Biochemist: How does this 68-residue minibinder sit on its target, a SnoaL-like domain-containing protein from Pseudomonadota?

Target: MTARKVIENYWRIECTRNVDDIMECYADDAEMVVPGMGRLSGKNEIRRFYQDSVDRFPKLSVDIVGAVEDGDQGAFEWQSLFHDHKDRPFPLEGVNVVRVGNDKLQSVHVYFDPAELG

Starting design: LRLSSSSRRARRIMRKIRRYQREELKIYRKIKRAAKKKGYSDEEADRIYPRLMYLAFILGEGPLALLQ

Structural biologist: Every structure and outcome here is a computed prediction, not a measurement. The binder's first helix crosses the target's strands, with Arg12 and Lys16 pairing with target Glu77. Its second helix sets Met53 and Phe57 against a target loop and neighbouring helices. Each variant builds on the best design so far, the template.

Biochemist: Before I order Leu1→Phe/Tyr54→Arg, does it hurt binding?

Structural biologist: No, it's predicted to help, and becomes the template. Leu1 has no stable partner, whereas Phe1 lies against target Ala75 and Val97. Arg54 trades a hydrogen bond to target Asp52 for a salt bridge, though near the target's positive Arg48. Either change could be responsible.

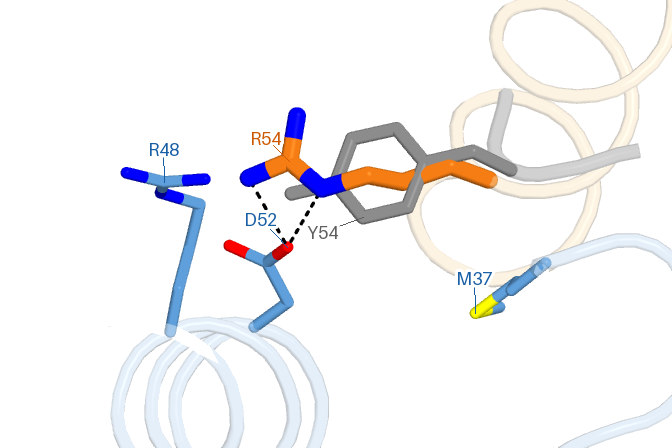
Tyr54→Arg, old side chain gray and new orange, with target Met37, Arg48 and Asp52 in blue. Dashes in these pictures mark polar contacts in a single prediction; the description keeps to bonds found in a majority of the models.

Biochemist: True or false: Arg12→Lys/Arg19→Lys/Gly60→Thr would boost affinity.

Structural biologist: False; predicted affinity plunges, with no reliable placement. Lysine may not reproduce Arg12's bridge to target Glu77, or threonine may crowd the binder's loop near target Leu117.

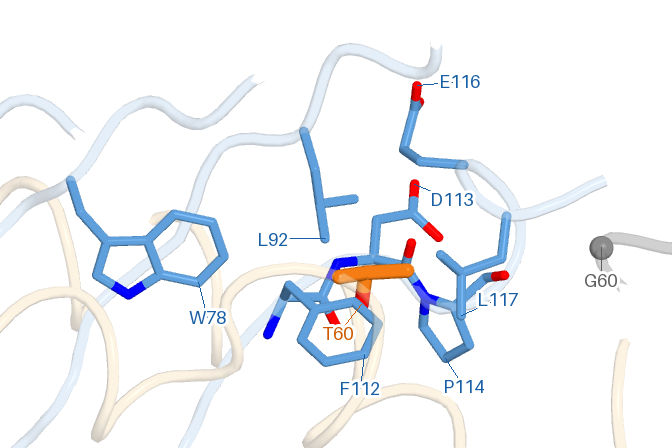
Gly60→Thr overlaid on the template's pose, near target Trp78, Leu92 and Leu117.

Biochemist: Does Arg9→Ile/Phe57→Met/Glu61→Ser gain or lose affinity?

Structural biologist: Neither; modelled affinity is about level, so the template stays. Met57 keeps phenylalanine's contacts with target Met37 and Leu117, suggesting another hydrophobic side chain can serve. Ile9 and Ser61 only graze the target.

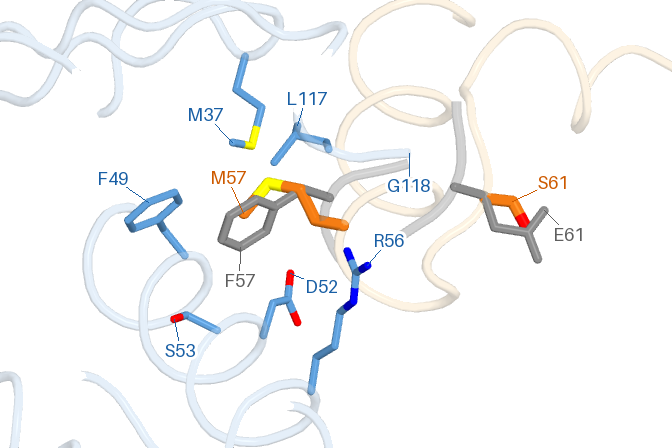
Phe57→Met/Glu61→Ser with target Met37, Arg56 and Leu117.

Biochemist: Might Leu3→Pro/Tyr20→Gly bind more poorly?

Structural biologist: No, similar binding is expected, and neither change is kept. Position 3 releases target Val68 and Asp70, and position 20 loses most of its packing around target Phe112. New contacts, including binder Lys16's bridge to target Glu93, may compensate.

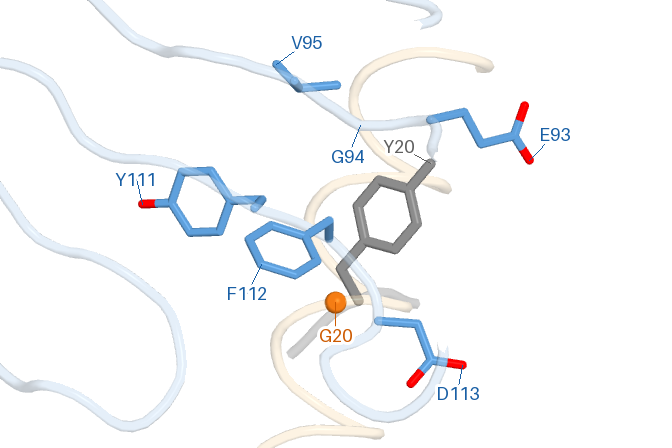
Tyr20→Gly with target Tyr111, Phe112 and Asp113.

Biochemist: Is binding lower or higher after Arg9→Met/Pro50→Leu/Phe57→Asn?

Structural biologist: Far lower in the prediction, with no convincing complex. Polar asparagine probably suits target Met37 and Leu117 poorly, though the other two changes may contribute.

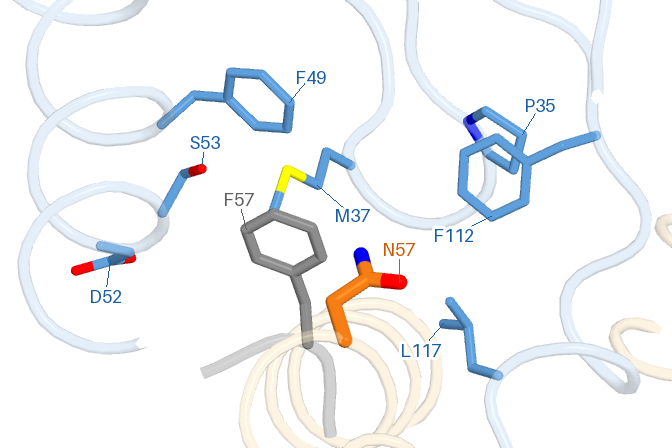
Phe57→Asn with target Met37, Phe49 and Leu117.

Biochemist: Before I order Ile31→Val/Tyr49→Phe, does it hurt?

Structural biologist: No, computed binding improves, and both join the template. Val31 is off the interface, and binder Phe49 meets target Gly36 as tyrosine did. A backbone hydrogen bond to target Arg56 shifts from binder Ile58 to Phe57, but nothing clearly explains the gain.

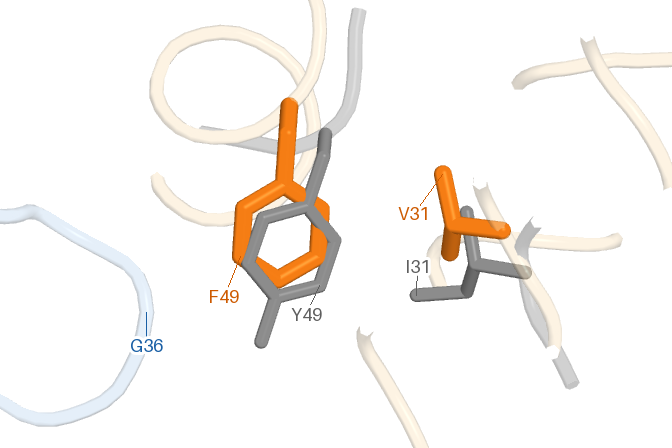
Ile31→Val/Tyr49→Phe with target Gly36.

Biochemist: True or false: Glu24→Gln/Phe49→Glu would raise affinity.

Structural biologist: False; predicted affinity falls sharply. Gln24 loses glutamate's hydrogen bond to the backbone of target Gly36, and Glu49 scarcely reaches that glycine. Replacing a ring with a charge may loosen the hold on this target loop.

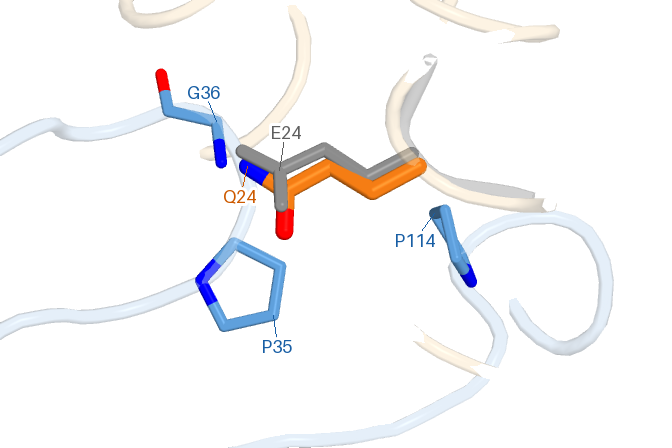
Glu24→Gln with target Pro35, Gly36 and Pro114.

Biochemist: Does Lys16→His/Glu23→Tyr gain or lose against the template?

Structural biologist: It loses heavily in predicted affinity, and its placement is uncertain. Shorter, mostly neutral histidine probably can't sustain Lys16's salt bridge to target Glu77. Tyrosine also adds bulk beside target Asp113.

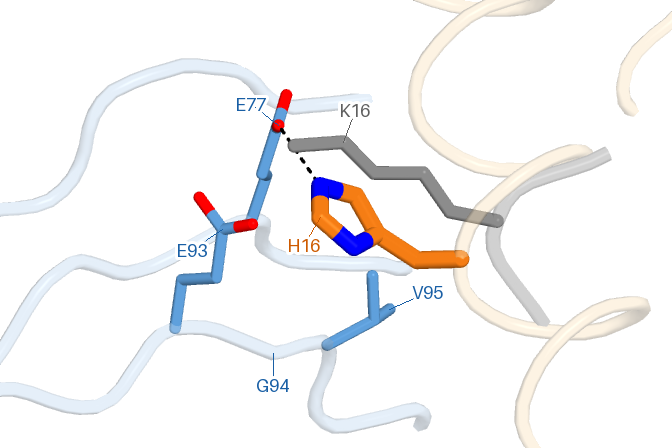
Lys16→His with target Glu77, Glu93 and Val95.

Biochemist: Might Arg9→Ser/Tyr20→Trp bind more weakly?

Structural biologist: Yes, poorer binding is expected. Tryptophan covers much the same surface as tyrosine but lacks its hydrogen bond to target Glu93. Little serine gives up most of the packing against target Ala67 and Val68. Either loss could matter.

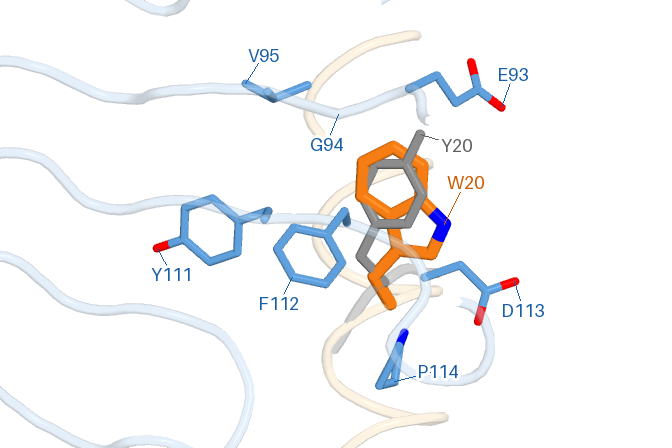
Tyr20→Trp with target Glu93, Tyr111 and Phe112.

Biochemist: Is binding lower or higher after Arg19→Leu/Gly60→Val?

Structural biologist: Much lower as modelled, without a dependable pose. Both original residues only brush the target. Branched valine may not fit where glycine does, while leucine removes a positive charge near target Glu93.

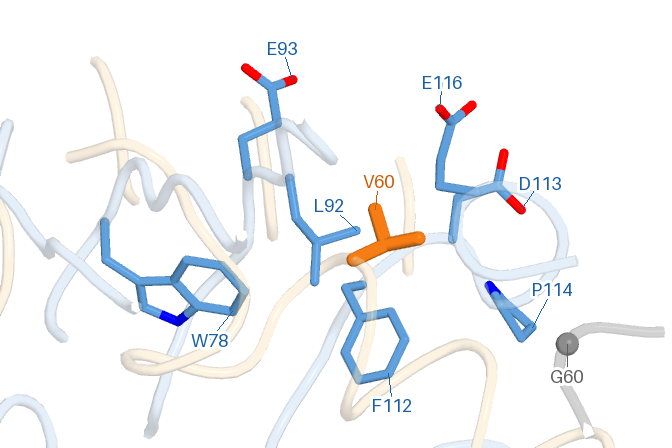
Gly60→Val overlaid on the template's pose, near target Trp78, Leu92 and Phe112.

Biochemist: Before Glu23→Ala/Lys37→Ala goes on the order sheet, does it hurt?

Structural biologist: No, it's predicted to help, and both carry forward. Ala23 still touches target Asp113 without setting one negative charge beside another. That relief is the likelier cause, since binder position 37 has no lasting target contact.

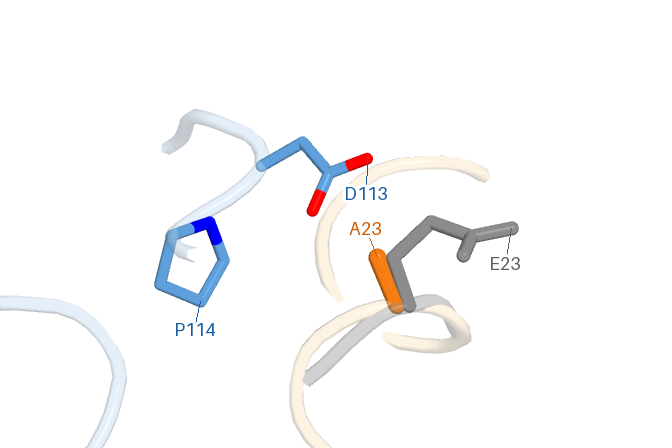
Glu23→Ala with target Asp113 and Pro114.

Biochemist: True or false: Arg8→Pro/Tyr20→Gly/Glu24→Val would boost affinity.

Structural biologist: True, computed affinity rises, making this the template. Val24 gives up the hydrogen bond to target Gly36 but lies against target Pro35 and Pro114, a plausible nonpolar match. Gly20 sheds tyrosine's packing, Pro8 stays off the interface, and binder Phe1 gains contacts with target Val68, Asp70 and Gln73. The credit can't be apportioned.

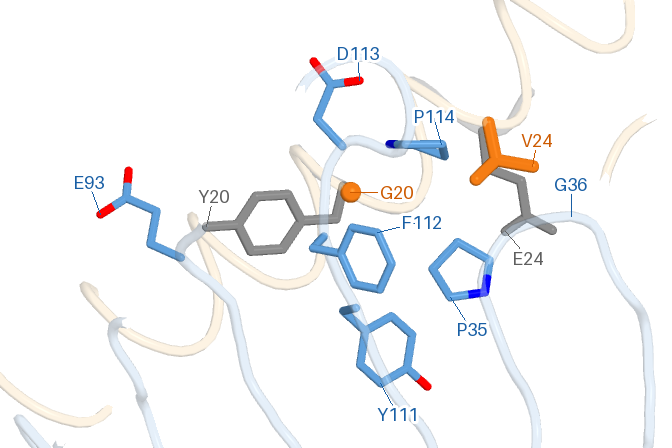
Tyr20→Gly/Glu24→Val with target Pro35, Phe112 and Pro114.

Biochemist: Does Arg9→Tyr/Lys16→Glu gain or lose affinity?

Structural biologist: It's predicted to lose a great deal, with no settled pose. Lys16 bridges target Glu77 and Glu93, so glutamate probably turns attraction into repulsion. Tyrosine might also fit poorly against target Ala67 and Val68.

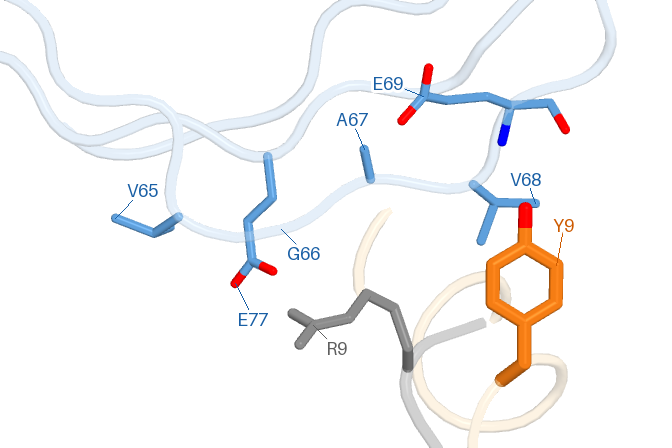
Arg9→Tyr overlaid on the template's pose, near target Ala67 and Val68.

Biochemist: Might Ala23→Arg/Gly60→Asp bind more poorly?

Structural biologist: Yes, far poorer binding is expected, and no trustworthy complex emerges. Arginine could in principle pair with target Asp113, so I suspect the loss of the loop glycine, though bulk at binder position 23 may also hurt.

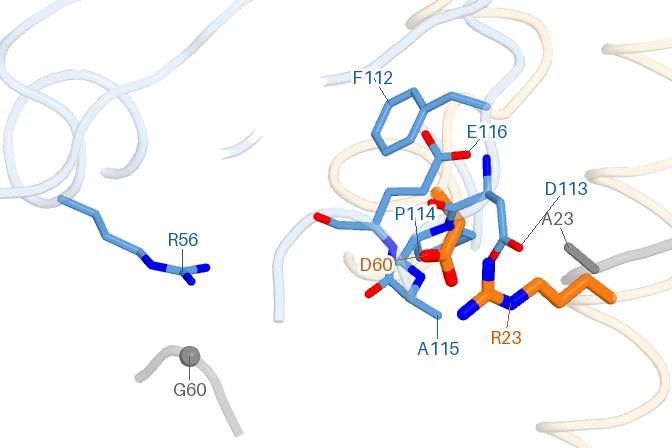
Ala23→Arg/Gly60→Asp overlaid on the template's pose, near target Arg56, Asp113 and Glu116.

Biochemist: Is binding lower or higher after Ala10→Ile/Arg12→Lys/Pro50→Met?

Structural biologist: Predicted binding is far lower, with no reliable placement. Lysine may again disturb the bridge to target Glu77, while the larger Ile10 and Met50 could crowd target Val68 and Met37, respectively.

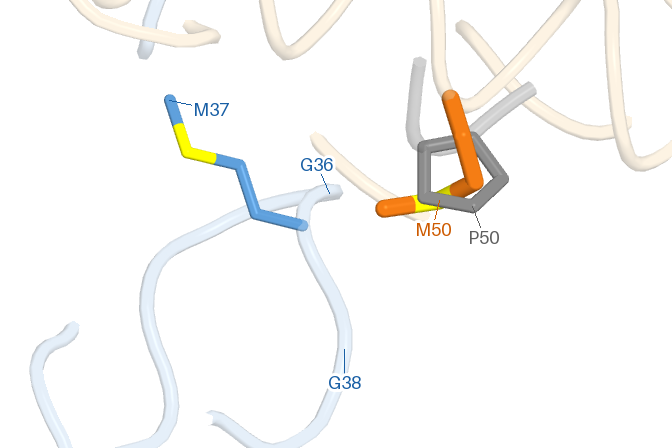
Pro50→Met overlaid on the template's pose, near target Gly36, Met37 and Gly38.

Biochemist: Before I order Leu3→Pro/Arg9→Leu/Ala10→Gly, does it hurt?

Structural biologist: No, modelled binding improves, and all three enter the template. Pro3 retains contact with target Val68 and Ala75. Leu9 gives that valine a nonpolar partner, while Gly10 only skims it. Binder Arg12 packs less against target Glu77 but gains a hydrogen bond to the backbone of target Val65, so better seating may contribute.

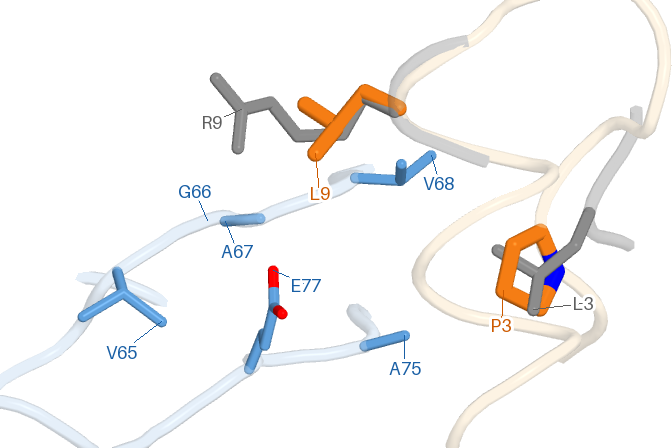
Leu3→Pro/Arg9→Leu with target Val65, Val68 and Ala75.

Biochemist: True or false: Arg18→Glu/Met53→Ala would raise affinity.

Structural biologist: False; predicted affinity drops steeply, leaving the pose uncertain. Alanine is probably too short to span target Gly36 and Pro114 as methionine does. Arg18 has no regular target partner, but reversing its charge could matter too.

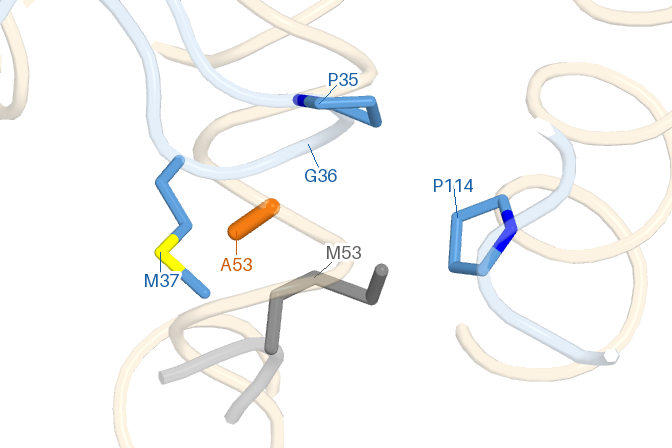
Met53→Ala overlaid on the template's pose, near target Gly36 and Pro114.

Biochemist: Which design comes out best?

Structural biologist: The template that took in Leu3→Pro/Arg9→Leu/Ala10→Gly. It also carries Phe1, Pro8, Gly20, Ala23, Val24, Val31, Ala37, Phe49 and Arg54. Its interface is confidently modelled, and its predicted binding far exceeds the starting design's.

Final design: FRPSSSSPLGRRIMRKIRRGQRAVLKIYRKVKRAAKAKGYSDEEADRIFPRLMRLAFILGEGPLALLQ

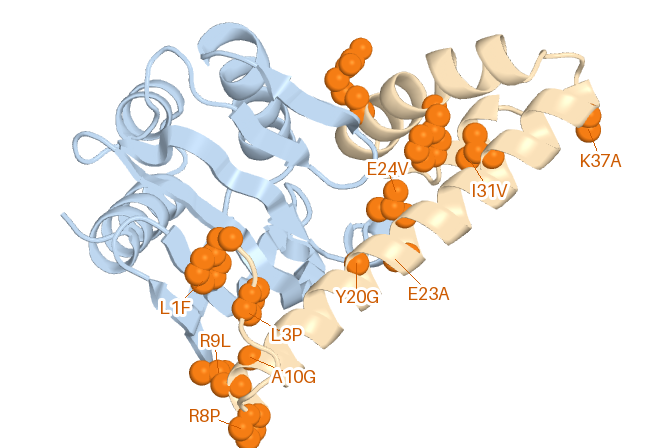
The final complex, target pale blue and binder pale orange, with changed side chains as orange spheres.

Biochemist: So what does this target want from a binder?

Structural biologist: The predictions favor nonpolar packing around a positive anchor. Keep binder Arg12 and Lys16 facing target Glu77, with the lysine also reaching target Glu93. Cover the target's strands with the binder's hydrophobic Phe1, Pro3, Leu9, Ile13 and Ile17, although those isoleucines are never varied. Around target Pro35, Gly36, Met37 and Pro114, use nonpolar residues such as binder Val24, Phe49, Pro50 and Met53, with phenylalanine or methionine at 57. Binder position 23 seems best small and uncharged, and 20 needs no ring.

In the binder, avoid acids at 16, 23 and 49, a small polar residue at 57, trimming Met53, or replacing Arg12 or Gly60. Every variant combines changes, so each of these preferences remains an inference.